Designing a minibinder against a 2'-5' RNA ligase

An aspartate stands out at this site on the 2'-5' RNA ligase of Candidatus Taylorbacteria, offering hydrogen bonds beside a patch of small nonpolar residues. A 69-residue minibinder was varied against this surface. Structures and binding effects alike were evaluated by computation, not measured.

Target sequence: MKIAMKFFVGHIIEGEAGIYHEKITRTISEKFGTAPIHLKLPPHITIVPPFEWQDERQVKEALKDAASDSVGGSFNMAGFDHFSTGTIFVAVVPSLSMQNTFQIINNRFRIFNDYNMRGRNYIPHAAVARFLTGGQFSAIWDFLEDEDPVFRSEFNKVTLFGRMPGGWEILSEEMLR

Starting binder: MEVEIRRRLASNMYLALVRRRDRRGRLVEILVNAVPTRSGRVVQSQTDVMSEEDRERVAEVVREAKRRS

Modelled complex:
Amino acid sequence: MKIAMKFFVGHIIEGEAGIYHEKITRTISEKFGTAPIHLKLPPHITIVPPFEWQDERQVKEALKDAASDSVGGSFNMAGFDHFSTGTIFVAVVPSLSMQNTFQIINNRFRIFNDYNMRGRNYIPHAAVARFLTGGQFSAIWDFLEDEDPVFRSEFNKVTLFGRMPGGWEILSEEMLR
Amino acid sequence: MEVEIRRRLASNMYLALVRRRDRRGRLVEILVNAVPTRSGRVVQSQTDVMSEEDRERVAEVVREAKRRS
Repeated sequence: MKIAMKFFVGHIIEGEAGIYHEKITRTISEKFGTAPIHLKLPPHITIVPPFEWQDERQVKEALKDAASDSVGGSFNMAGFDHFSTGTIFVAVVPSLSMQNTFQIINNRFRIFNDYNMRGRNYIPHAAVARFLTGGQFSAIWDFLEDEDPVFRSEFNKVTLFGRMPGGWEILSEEMLR
Repeated sequence: MEVEIRRRLASNMYLALVRRRDRRGRLVEILVNAVPTRSGRVVQSQTDVMSEEDRERVAEVVREAKRRS
């Protein structure tokens, strides 16, 4: 019997968009005392949210297979948005290829995490603050009033993360076609 | 050509549907994620399969939807 481990799949945001995301996430954490997302993970867009599985090799193989069927391409990131008052994010305007890749990966990962990606309501996003109180949300939202980021970014790679005692670690990366 | 807002994906993100016919009379339907920026620009998905007219009409409809919200 193997011990279950936590995984998630994401796209690490590089270039100008990644630099901006890291900077604004750090600034928010430092100014408002919120969870330091920037210290725990690189700038990213989650593709498959955290799930538990016993066999790391199966998860790696599934990602490799899904990536081999997937085509990369550019997409945009634009402005700030939020889910309720708990999460603030840079909005992701996906390309068709990005949407298709998300679907391909989540379909292949259904055996690991059938419940997390069923909904049509999954919206790609790049969180800059999470687990906010109403007061924190209001203060941060006001702080961001004059920010109007718009970036073109490349969706060419997907990353498998694994939960280790010291935090999330990269277990594998797969290039898209 | 018709453009309608199908739903709001987040507080400032819209899902728009473009319906038109191409020059050969074939039905074209495009689902577009759209984000209006503070400068008034509307950043849109699917731009590689949209004409300039498609993009302009989506932007117009999204701005109107935001104004009414």

That aspartate, D81, initially hydrogen-bonded to the binder's loop residues S11 and N12. The binder's V35 and V43 lay against target A78 and V93, while its R38 reached target L144, E145 and D148.

Round 1. In the V43→T variant, predicted recognition of the target was far poorer. On the binder's fourth strand, valine had rested against target N76, A78 and V93; with threonine, no reliable complex emerged. The two are similar in size, so a hydroxyl was probably unwelcome on this largely nonpolar patch.

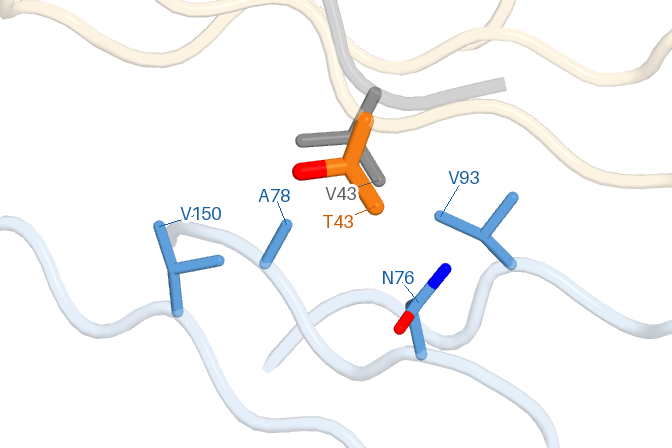
V43→T, with the old side chain gray, the new one orange, and target N76, A78, V93 and V150 blue. The close-ups each come from a single predicted structure, whose polar contacts are dashed; the discussion ignores those that don't recur across predictions.

Round 2. For A10→K + R38→I + S45→I, the computed verdict was a large loss. Isoleucine could not reproduce the loop arginine's hydrogen bonds to the backbone of target L144 and E145. Binder A10 and S45 had only grazed the target, but any of the three changes might explain why the binder could no longer be placed reliably.

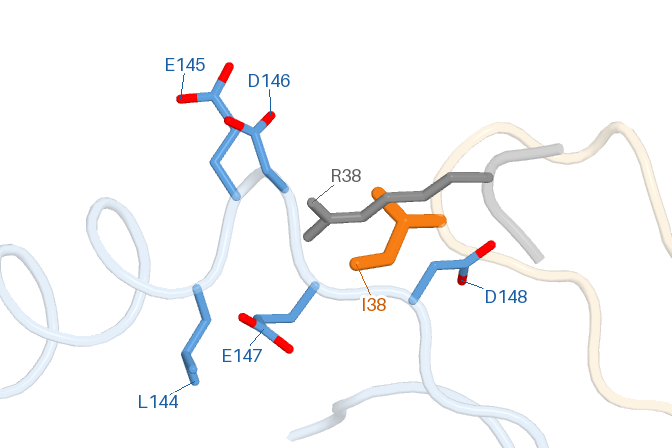
R38→I, laid onto the earlier design's pose, beside target L144 through D148.

Round 3. Predicted affinity for V43→A was compromised. Alanine kept the position nonpolar, yet the binding mode became uncertain. Its lone methyl group probably fell short of filling valine's space against target N76, A78 and V93.

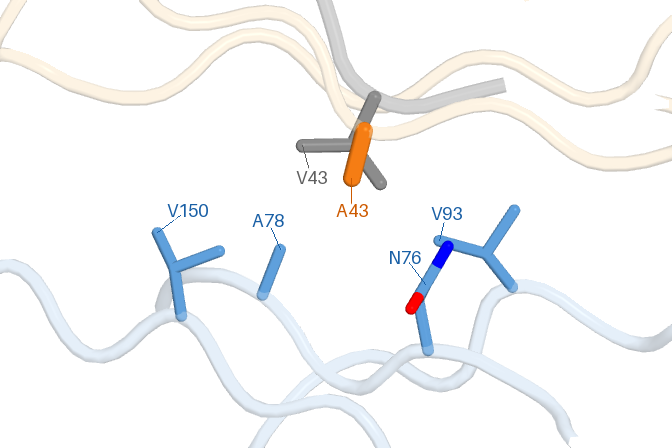
V43→A with target N76, A78, V93 and V150.

Round 4. With S11→R + N12→T + V43→I, modelled binding went sharply down. The original loop residues had hydrogen-bonded to target D81, and S11 also to H82. Disturbing that loop or crowding position 43 could each have hurt, and no dependable structure was available to distinguish them.

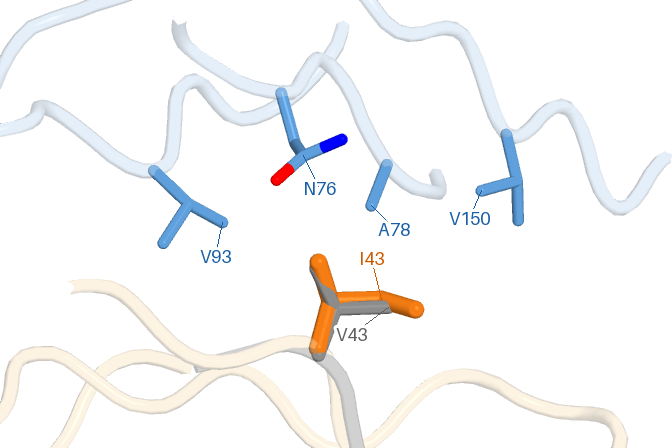
V43→I with target N76, A78, V93 and V150.

Round 5. In the R38→Q variant, predicted recognition was much poorer, with no settled binding mode. Glutamine can donate hydrogen bonds but is shorter and uncharged. This single change suggested that arginine's reach, charge or both mattered beside the target's acidic E145 and D148.

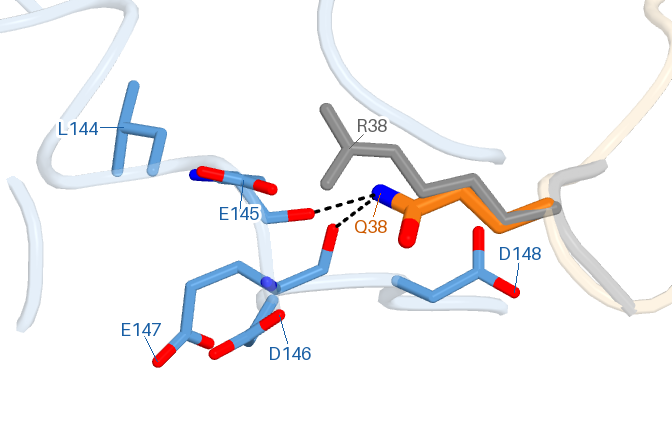
R38→Q beside target L144 through D148.

Round 6. For T37→L, the computed verdict was a large gain. On the third strand, threonine had only brushed target D148 and V150, whereas leucine settled against A78 and D148. Burying more nonpolar surface apparently outweighed the loss of one S11 hydrogen bond to target D81 and of R38's packing against D148. This became the best design so far.

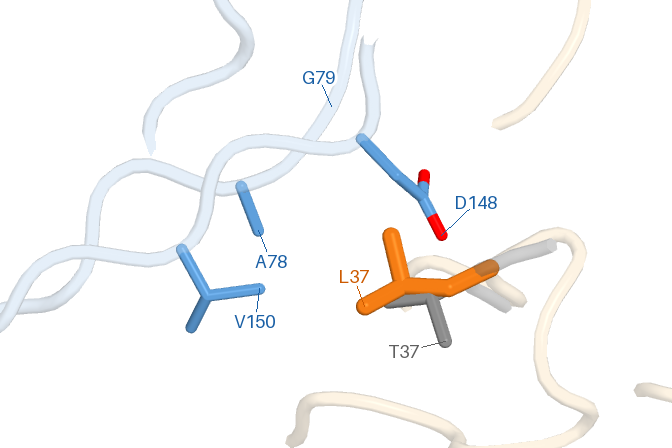
T37→L with target A78, G79, D148 and V150.

Round 7. Predicted affinity for S11→D + R38→N + R41→Y was severely compromised, and no trustworthy complex emerged. The changes put an acid near target D81 and removed two arginines, one against target E145 and one skimming V150. A more negative binder plausibly suited this acidic site badly, though no change was isolated.

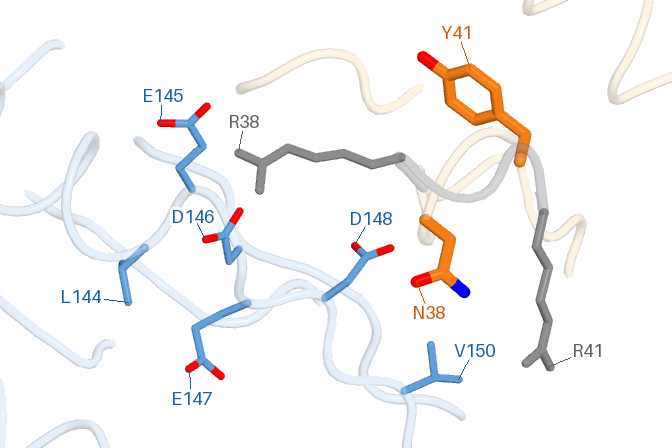
R38→N + R41→Y, laid onto the earlier design's pose, with target L144 through D148 and V150.

Round 8. With A16→P, modelled binding stayed about the same. Neither residue at this second-strand position made a lasting target contact. Proline often disrupts strands, but no clear cost appeared here. Alanine was retained.

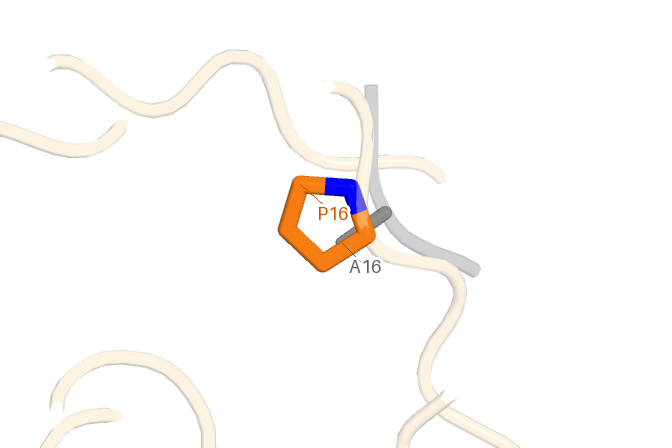
A16→P, with no target residue close enough to draw.

Round 9. In the V35→S variant, predicted recognition was far poorer. The third-strand valine had covered target A78 and V93, and with serine the binder found no convincing position. A smaller, polar side chain presumably left that nonpolar surface poorly covered.

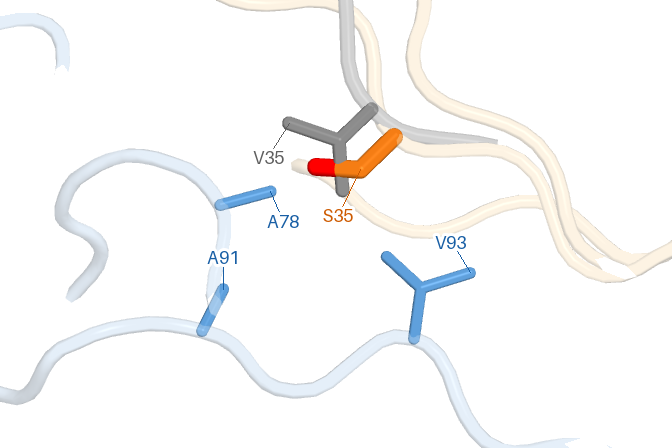
V35→S with target A78, A91 and V93.

Round 10. For L37→E, the computed verdict was a large loss, and the binder's placement became unreliable. Where leucine had met target A78 and D148, glutamate would bring a negative charge against a methyl group and another acid, a likely mismatch with both.

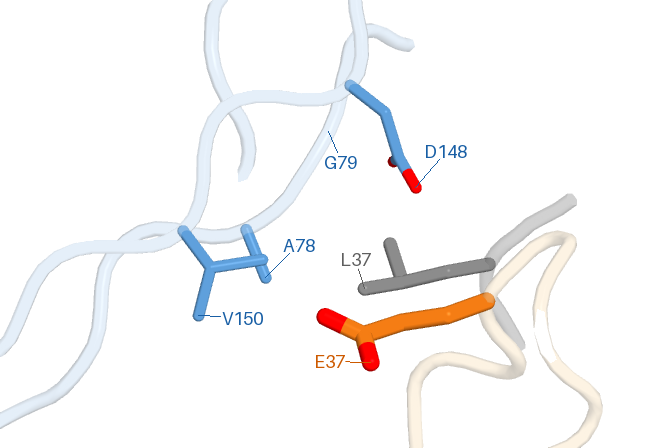
L37→E with target A78, G79, D148 and V150.

Round 11. Predicted affinity for N33→H was improved. This third-strand position leaned on target P94 both before and after, so the contacts alone did not explain the gain. Histidine's flat ring may have fitted proline better. H33 joined L37 in the best design so far.

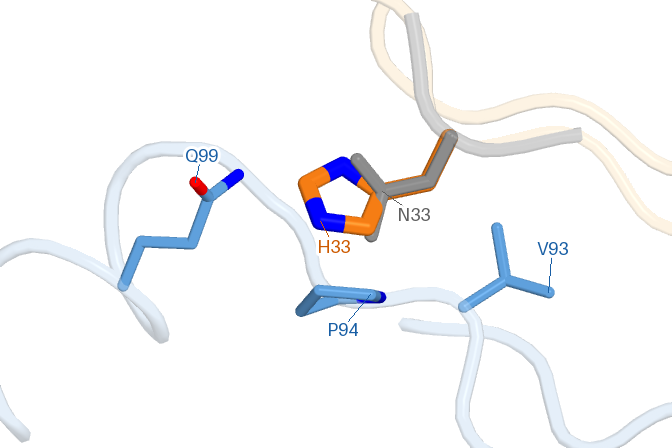
N33→H with target V93, P94 and Q99.

Round 12. With L9→Q, modelled binding went down. On the first strand, glutamine still touched target I123, and binder S11 even regained a hydrogen bond to D81. A polar amide was probably a poorer partner than leucine for isoleucine's hydrocarbon side chain.

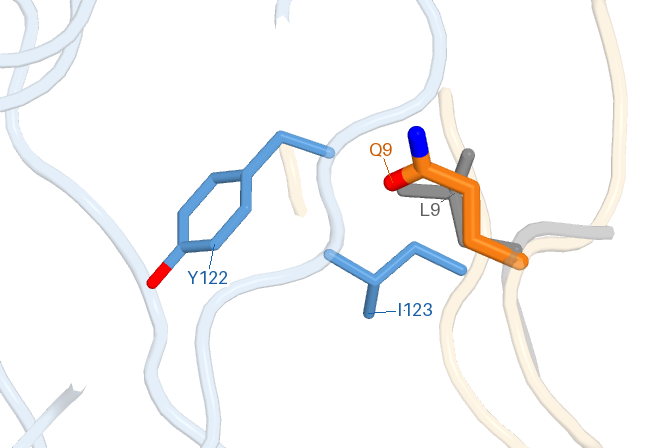
L9→Q with target Y122 and I123.

Round 13. In the R7→E + L17→R + Q46→R variant, predicted recognition was essentially intact. Position 7 lost touch with target N121, position 17 stayed out of contact, and loop residue 46 made fuller contact with target L96. Binder M13 also lost a backbone hydrogen bond to D81. These effects may have been small or offsetting, and the changes were not kept.

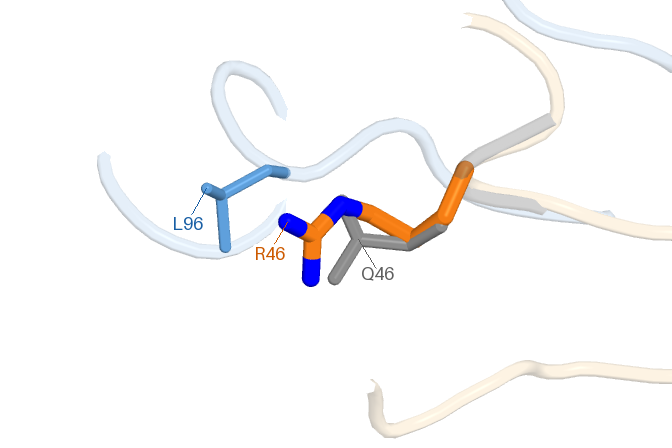
Q46→R beside target L96.

Round 14. For R7→E alone, the computed verdict was neutral. The first-strand contact with target N121 again disappeared, suggesting that neither it nor this positive charge contributed much. The best design so far kept R7.

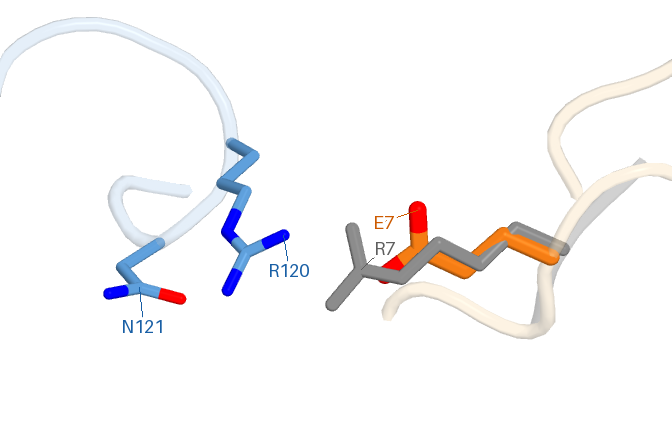
R7→E with target R120 and N121.

Round 15. Predicted affinity for L9→K + L37→A + R38→Y was severely compromised, leaving no credible binding mode. The changes put a charge beside target I123, trimmed the side chain against A78 and D148, and removed the arginine at E145. Each was a plausible cause, but their shares could not be separated.

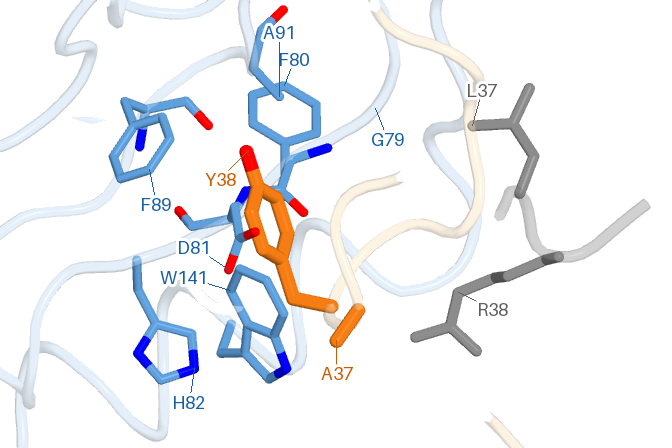
L37→A + R38→Y, laid onto the earlier design's pose, with target residues including D81, F89 and W141.

Round 16. With Y14→F + P36→L + Q46→R, modelled binding went up, and all three changes were kept. R46 rested against target L96, which glutamine had only grazed, while strand positions 14 and 36 made no steady contact before or after. Binder A10 and N12 gained packing against D81, and N12 bonded to the backbone of target F80, although hydrogen bonds from S11 to H82 and R38 to E145 were lost. Since Q46→R had also appeared in a neutral combination, the other changes may have helped indirectly, but none was tested alone.

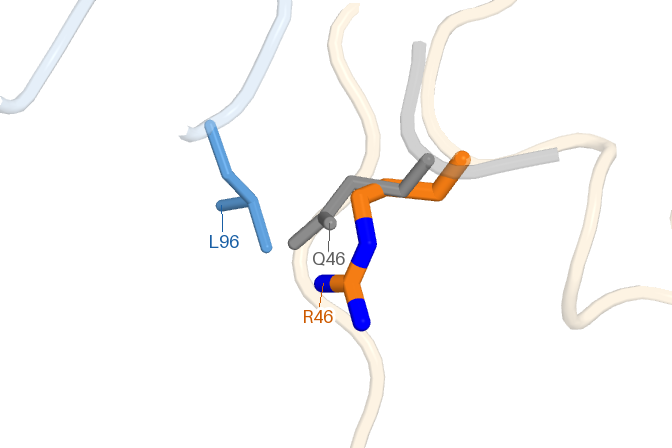
Q46→R beside target L96.

The best design overall carried Y14→F + N33→H + P36→L + T37→L + Q46→R. It was predicted to bind far better than the starting binder, with a confidently modelled interface.

Final binder: MEVEIRRRLASNMFLALVRRRDRRGRLVEILVHAVLLRSGRVVQSRTDVMSEEDRERVAEVVREAKRRS

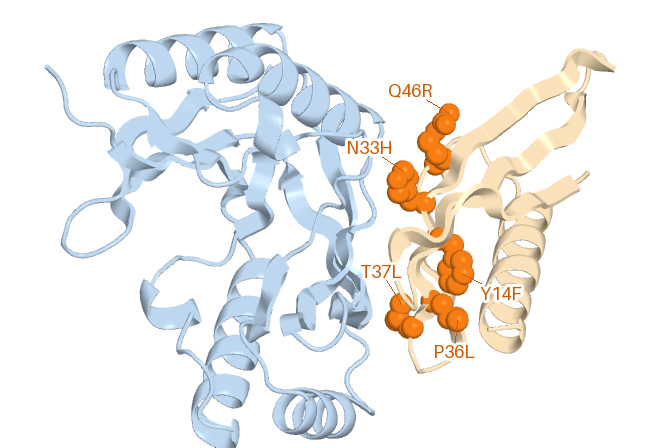
The final complex, with the target pale blue, the binder pale orange, and side chains that differ from the start as orange spheres.

For this target, the predictions favor nonpolar binder side chains over the patch around A78 and V93: valine at 35, leucine at 37 and valine at 43. Around that core they favor leucine at 9 against target I123, histidine at 33 against P94, and arginine at 38, which finished against W141 and E145. Binder residues 11 to 13 supplied backbone hydrogen bonds to target D81 and seem worth preserving, though none was varied alone. Positions 7 and 16 tolerated the changes tried, and the value of arginine at 46 remained uncertain. The predictions argue against polar replacements at 9, 35 or 43, a smaller side chain at 43, an acid at 37, and giving up the arginine at 38.